# Replacements in a nanobody against a Mesorhizobium cupin domain-containing protein

Target, the cupin domain-containing protein: MAEDVKNLTVESGTTLSYRNHPLCDVNDHVVRMSVMTEAFYWHLHPDSDEVFMGIEGRLAIDLEHTTVELGPNDLYCVKKGMAHRTRPLTERSVNLTLERAIMETIRIESPTPG

Starting nanobody, numbered sequentially: EVQLVESGGGLVQPGGSLRLSCVGSGRLDSDEIYGWYRQAPGQEPEFLARIGPTGRLKYADSVKGRFTISRDLAKSTVYLQMDYLKPEDTAVYYCNAFDMFDQTEAWGQGTQVTVSS

The two are predicted to dock like this:
């Protein structure tokens, strides 16, 4: 019963440079947590949007032609097919994502800025 | 999965320098995180340095200003330059790669560094 409640501070505890893990299922979607201390690679998801929700620190989401910054309580949806990468703007960052539980990730080269 | 092999360890006098090399199996990836750790007998592993995908560097306070991490992706090699070595730097030094896609680590077998007169 008490373990059904997720504490995001506890869930963000890691010594790894990057950790991404599921927190809960929501029908055919999943809420995941990312803890980042280095930039992630460029990629896209052809079959799912991905909502990002800032929890701790500040996160940059680089897109093909712009960069979006998320702090705590900020939310942004990366649409399916949009090339992006995430990177912490602080020593570390913590965010949640909401996406389809079965989601393809395609690693790509850095897009040409427009 | 990348295979990592460290070299360049040995016996050195206090105040001396060593350069460690970590050669990958030809699969080093600019999108991975590479780092160096050390472990002395009976102690927990200690983080020393890392280099991230954007070239961002991080050092432990205990080695900042004395150790320098670098990488040469064309040679599939990560380096640790160690200057002003002290007896307390005596340990087995490990190279590490972290694959952010799979969230997996690869470790070398380690190279011994001994700082002694």
């Amino acid at each position: 019963m008490a373990e059904d409640v997720k504490n995001l501070t506890v869930e963000s505890g890691t010594t790894l440079s990057y950790r991404n893990h599921p927190l809960c299922d929501v029908n055919d979607h999943v809420v995941r947590m990312s803890v980042m201390t280095e930039a992630f690679y460029w990629h896209l998801h052809p079959d799912s949007d991905e909502v990002f929700m800032g929890i701790e620190g500040r996160l940059a989401i680089d897109l093909e032609h712009t960069t979006v910054e998320l702090g705590p309580n900020d939310l942004y949806c990366v649409k399916k097919g949009m090339a992006h990468r995430t990177r912490p703007l602080t020593e570390r960052s913590v965010n949640l994502t909401l996406e389809r539980a079965i989601m393809e990730t395609i690693r790509i080269e850095s897009p040409t800025p427009g | 999965e990348v295979q990592l092999v460290e070299s360049g360890g040995g016996l050195v006098q206090p105040g001396g320098s060593l350069r460690l090399s970590c050669v990958g199996s030809g699969r080093l990836d600019s999108d991975e995180i590479y780092g160096w750790y050390r472990q002395a007998p009976g102690q927990e592993p200690e983080f020393l340095a890392r280099i991230g995908p954007t070239g961002r560097l991080k050092y432990a306070d205990s080695v900042k200003g004395r150790f320098t991490i670098s990488r040469d992706l064309a040679k599939s090699t990560v380096y640790l330059q160690m200057d002003y070595l002290k007896p307390e730097d005596t340990a087995v030094y490990y190279c590490n790669a972290f694959d952010m896609f799979d969230q997996t680590e690869a470790w070398g077998q380690g190279t011994q560094v001994t700082v002694s007169s």

All structures and binding effects here are computed predictions, not experimental findings.

## Design 1: P to I at position 53, K to D at position 58

The design ranks far lower than the starting parent and has no reliable pose. In the parent's CDR2, P53 rests against target E38 and K58 forms a salt bridge with target E91. Aspartate may repel that glutamate, though its effect cannot be separated from the loss of proline.

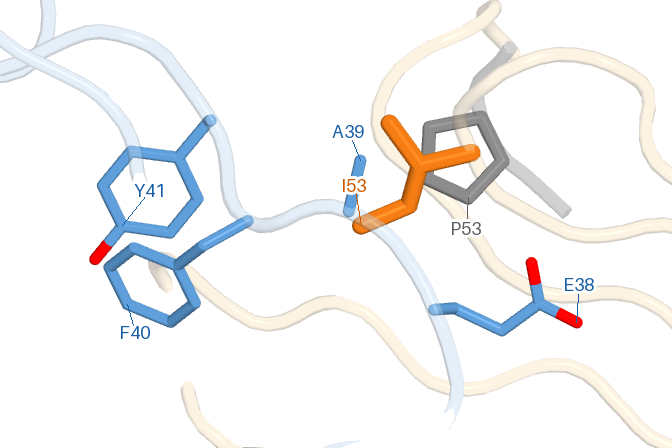
P to I at position 53 on the parent's pose (old side chain gray, new orange), with target E38, A39, F40 and Y41 in blue. Throughout, dashed lines are the polar contacts of just the one model drawn; the description keeps to bonds found in a majority of the models.

## Design 2: G to A at position 52, F to W at position 101

The modelled interface improves, and this design becomes the parent. In CDR3, F101 lies against only target Y41, whereas the larger tryptophan also reaches F40, H43, T105 and R107. In CDR2, alanine adds a methyl group against target E38, which glycine hardly reaches.

Binder D31 gains a backbone hydrogen bond to target Y41, while binder D29 loses its salt bridge to target R107. Fuller packing probably outweighs that loss.

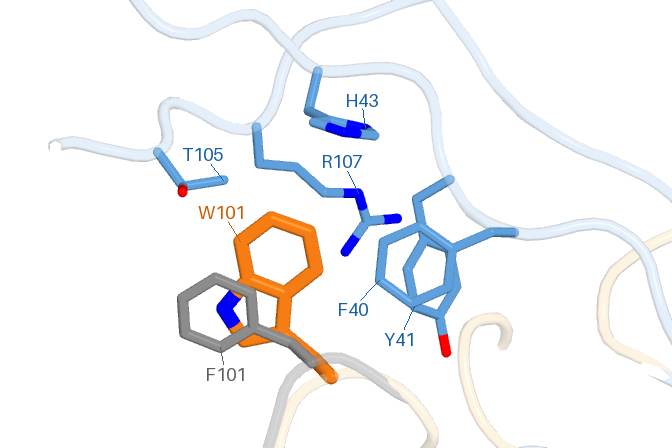
F to W at position 101, with target F40, Y41, H43, T105 and R107.

## Design 3: E to D at position 32, D to L at position 99

This pair comes out far behind in the prediction, without a dependable pose. The parent's E32 in CDR1 and D99 in CDR3 only graze target Y41, so direct contacts do not explain the drop.

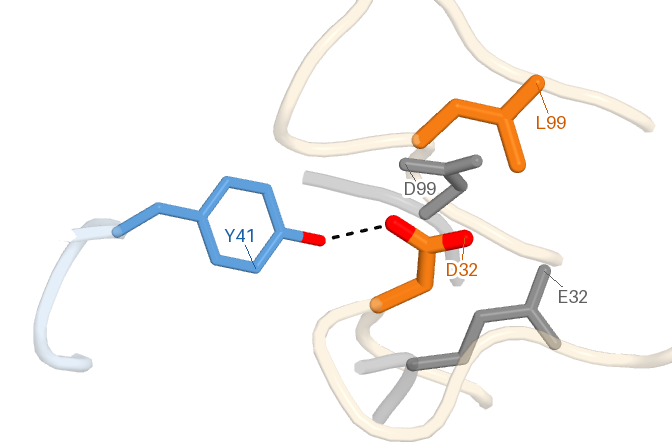
E to D at position 32 and D to L at position 99, with target Y41.

## Design 4: D to G at position 31, R to Y at position 50, P to D at position 53, R to D at position 56

The design ranks far lower, and its placement is uncertain. The parent's R50 and R56 both form salt bridges with target E38, and its D31 pairs with target R107. Removing those charges while adding two aspartates to CDR2 probably leaves the loop poorly matched to an acidic patch.

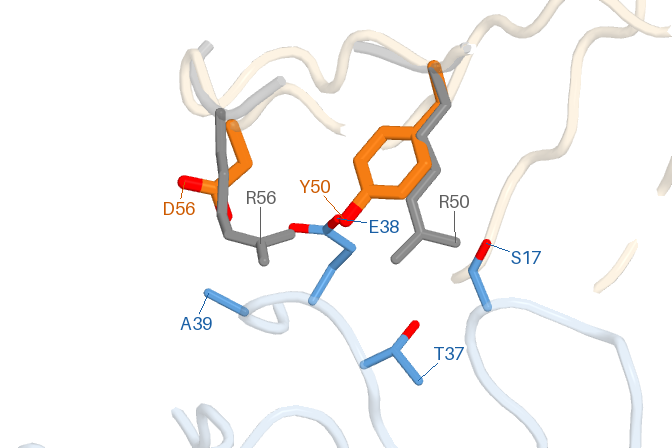
R to Y at position 50 and R to D at position 56 on the parent's pose, with target S17, T37, E38 and A39.

## Design 5: D to S at position 31, E to W at position 105

The prediction puts this design far behind, with no trustworthy pose. Serine cannot reproduce the salt bridge from binder D31 to target R107. Tryptophan may also be too bulky where E105, in CDR3, meets target L16.

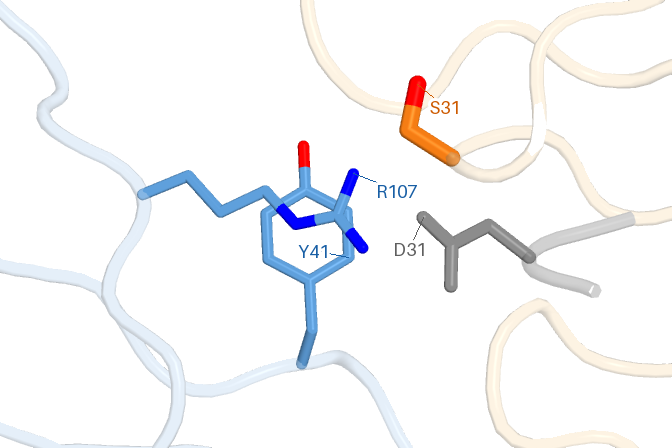
D to S at position 31, with target Y41 and R107.

## Design 6: E to L at position 32, R to H at position 56, K to R at position 58, D to Y at position 102

This combination ranks higher, and all four replacements carry forward. Binder R58 keeps lysine's salt bridge to target E91 and adds a hydrogen bond to its backbone, as arginine's broad guanidinium group allows. Binder H56 trades a salt bridge with target E38 for a hydrogen bond.

Binder L32 and Y102 make no lasting target contact. The CDR2 changes therefore offer the most visible explanation, although neither is tested alone.

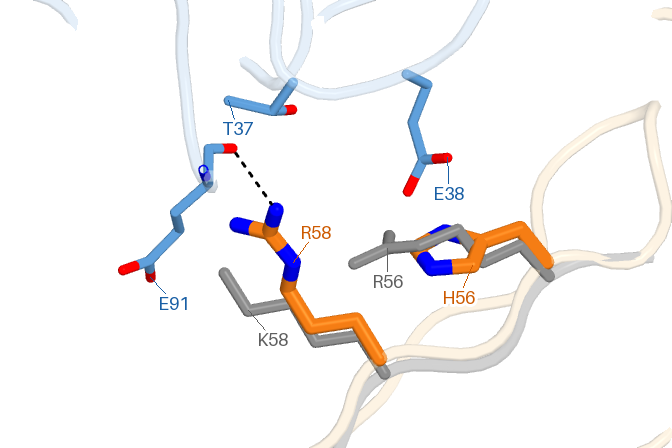
K to R at position 58 and R to H at position 56, with target T37, E38 and E91.

## Design 7: S to P at position 30, L to P at position 32

The two prolines come out ahead in the prediction and pass into the parent. Binder P30 settles against target Y41 and R107, where serine has no stable contact, while binder P32 only brushes Y41. Proline restricts the backbone and may hold CDR1 in a suitable shape.

The salt bridge to target R107 moves from binder D31 to D29, and binder R50 gains a hydrogen bond to target S17. CDR3 gives up some packing against target L16 and R19.

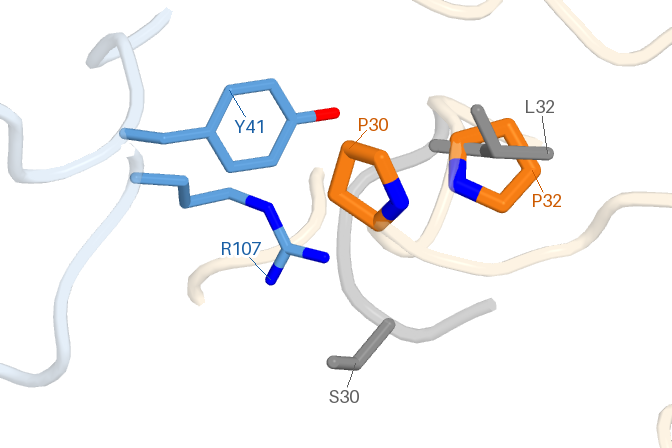
S to P at position 30 and L to P at position 32, with target Y41 and R107 and the earlier binder overlaid on the new pose.

## Design 8: D to F at position 31, A to E at position 52

The modelled interface deteriorates sharply. Binder F31 exchanges a backbone hydrogen bond to target Y41 for packing against F40, Y41, H43 and T105. Binder E52 leaves target E38 for L16 and S17.

The pose shifts, however, and binder P30 loses both its partners. The larger side chains seem to gain their contacts at the expense of the existing fit.

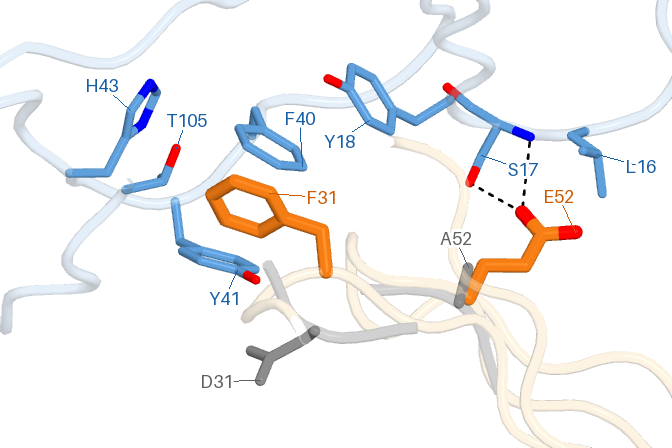
D to F at position 31 and A to E at position 52, with target L16, S17, F40 and Y41 and the parent overlaid on the new pose.

## Design 9: R to K at position 50, M to Y at position 100

This design ranks far below the parent and cannot be placed reliably. Binder R50 hydrogen-bonds to target S17 and T37 while pairing with E38, a network that lysine's single amino group is unlikely to sustain. Binder M100 fits among target Y18, F40 and Y41, where a rigid ring may adapt less well than methionine.

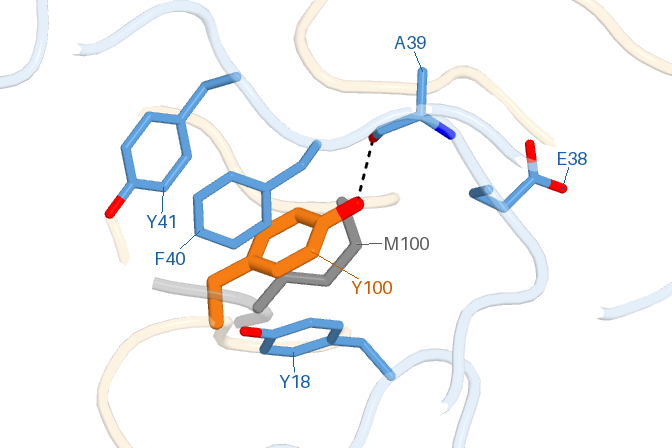
M to Y at position 100, with target Y18, F40 and Y41.

## Design 10: D to E at position 29, I to V at position 33, P to R at position 53, W to Y at position 101

These replacements fall far behind in the prediction, leaving the pose unresolved. Valine shortens the side chain facing target E38, tyrosine offers less surface than tryptophan, and glutamate lengthens the partner of target R107. Arginine also replaces a compact proline against target Y41. Any of these could disturb the fit.

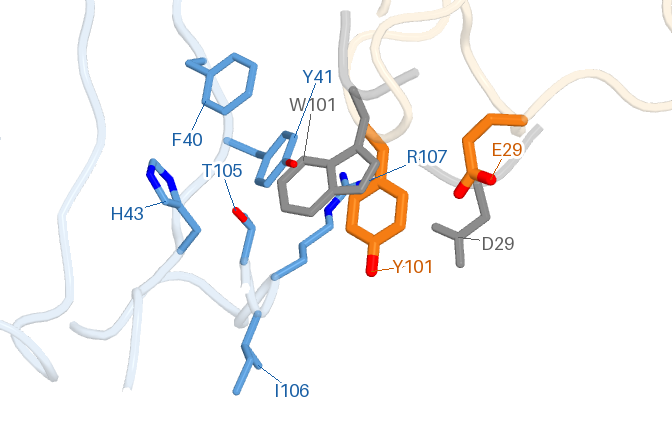
W to Y at position 101 and D to E at position 29, with target F40, Y41, H43 and R107.

## Design 11: P to I at position 53, R to I at position 58, M to L at position 100, E to D at position 105

The result is a much lower rank and no convincing pose. Isoleucine cannot preserve the salt bridge from binder R58 to target E91. Branched side chains may also fit poorly where binder P53 and M100 meet target Y41. Binder E105 has little contact to lose.

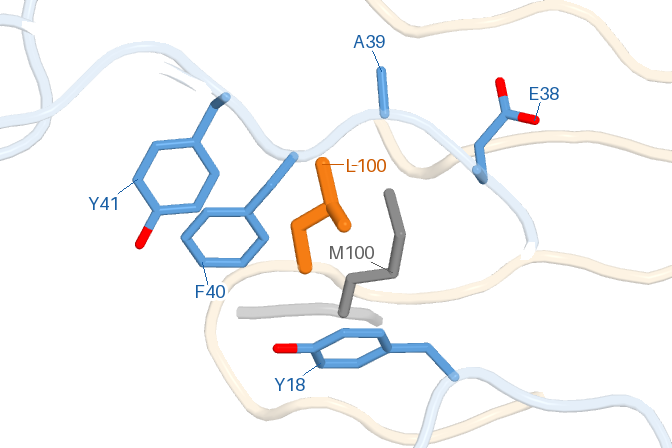
M to L at position 100, with target Y18, F40 and Y41.

## Design 12: D to R at position 29, P to L at position 30, M to L at position 100, W to L at position 101

The design comes out far behind, with no settled pose predicted. Binder R29 puts a positive charge where aspartate pairs with target R107. The leucines are hydrophobic, but probably cannot copy the shapes that proline, methionine and tryptophan present around target Y41.

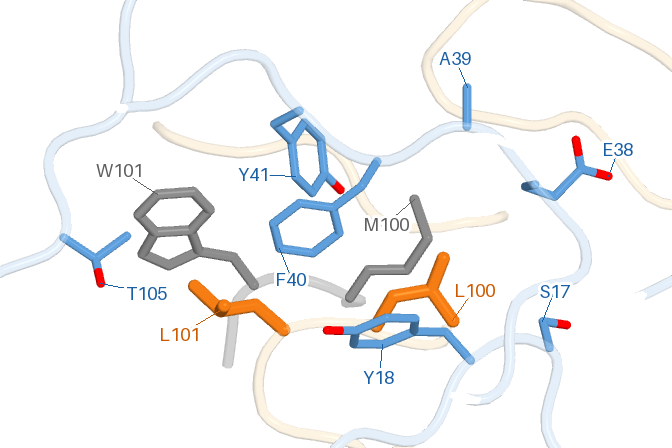
W to L at position 101 and M to L at position 100 on the parent's pose, with target Y18, F40, Y41 and T105.

## Design 13: L to N at position 28, D to F at position 29, P to S at position 30, H to R at position 56

Here the modelled interface deteriorates. Binder F29 loses the salt bridge to target R107, and binder S30 offers that arginine a hydrogen bond in place of proline's packing. Binder N28, like leucine, makes no lasting contact.

Binder D31 and R56 regain salt bridges to target R107 and E38, respectively, but these apparently do not make up for the losses.

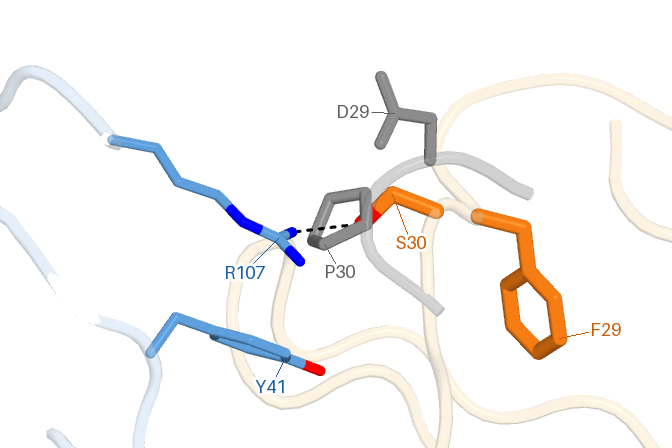
P to S at position 30 and D to F at position 29, with target Y41 and R107.

## Design 14: P to S at position 30, A to S at position 52, P to S at position 53, W to F at position 101

This set ranks far lower, and its pose is in doubt. The serines put polar groups where nonpolar ones meet target E38 and Y41, and removing prolines may loosen both CDR1 and CDR2. Phenylalanine probably surrenders tryptophan's wider reach.

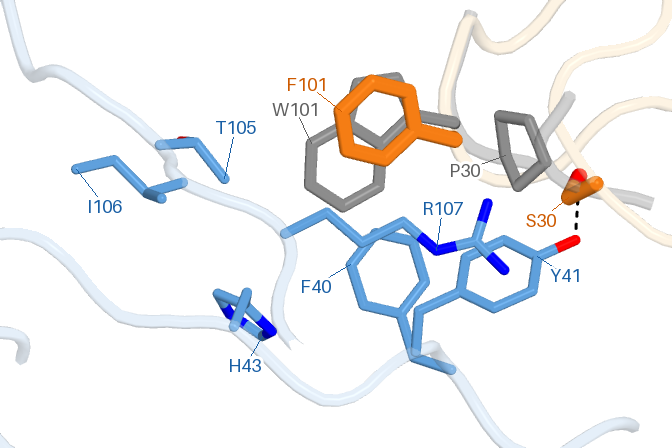
W to F at position 101 and P to S at position 30, with target F40, Y41, H43 and R107.

## Design 15: W to M at position 101, E to D at position 105

The modelled interface deteriorates greatly. Binder M101 retains target Y41 but loses F40, H43, T105 and R107, and binder P53 slips off Y41. Either acid at binder position 105 merely skims target L16, so the missing indole ring is the likelier cause.

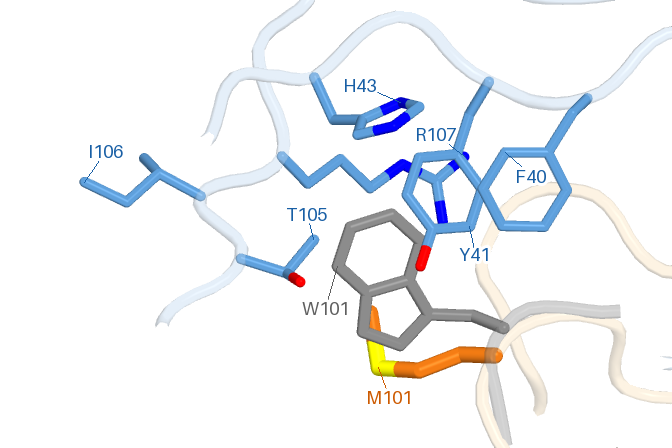
W to M at position 101, with target F40, Y41, H43, T105 and R107.

## Design 16: D to N at position 29, P to A at position 53, R to K at position 58, E to D at position 105

In the prediction, this design lands far behind. Binder K58 still pairs with target E91, but neutral N29 loses the salt bridge to target R107, and A53 no longer reaches target Y41. Binder P30 and R50 also shed contacts, suggesting that chemically modest replacements can add up.

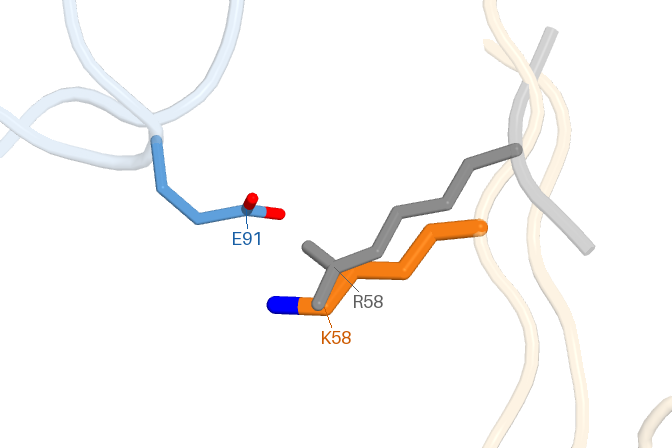
R to K at position 58, with target E91.

## Design 17: H to K at position 56, Q to H at position 103

The pair ranks far lower, with no credible pose. In the parent, H56 hydrogen-bonds to target E38, while Q103 lies against target Y18 and N20 and hydrogen-bonds to the N20 backbone. The replacements may lack the geometry these bonds need.

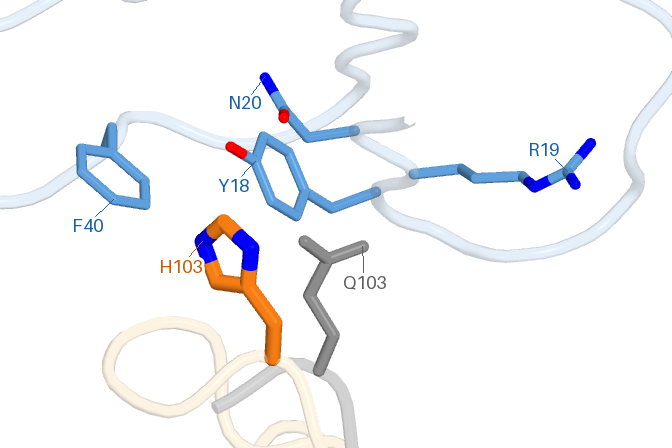
Q to H at position 103, with target Y18, R19, N20 and F40.

## What this target wants from a binder

Design 7 is the best overall and ranks far above the start, with a confidently predicted interface. It carries the replacements P30, P32, A52, H56, R58, W101 and Y102.

Final sequence: EVQLVESGGGLVQPGGSLRLSCVGSGRLDPDPIYGWYRQAPGQEPEFLARIAPTGHLRYADSVKGRFTISRDLAKSTVYLQMDYLKPEDTAVYYCNAFDMWYQTEAWGQGTQVTVSS

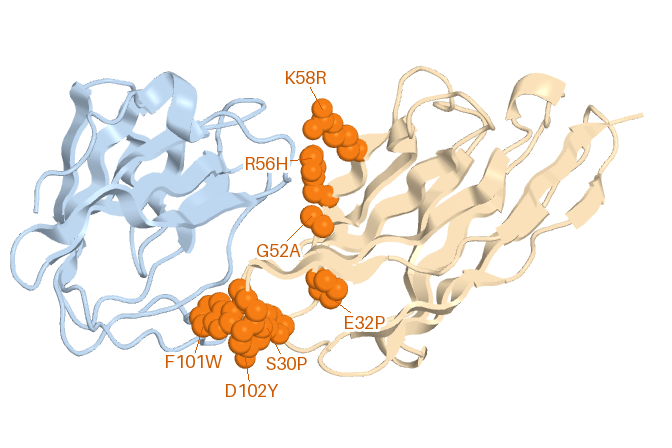
The final complex, with the target pale blue, the binder pale orange and side chains that differ from the start as orange spheres.

The predictions favor close packing on the target's aromatic surface around Y18, F40 and Y41. The binder supplies a broad W101, a flexible M100, an aromatic F98 and compact prolines at 30 and 53, with Q103 bonding to the target backbone nearby.

They also favor complementary polar groups: binder R50 and H56 at target E38, binder R58 at target E91, and a CDR1 aspartate at target R107. Binder I33 and the small A52 add nonpolar contact with target E38.

The predictions argue against smaller side chains at binder position 101, acids in CDR2, bulk at 31 and 52, and replacing M100 or P53. Because every design combines replacements, these preferences remain inferences.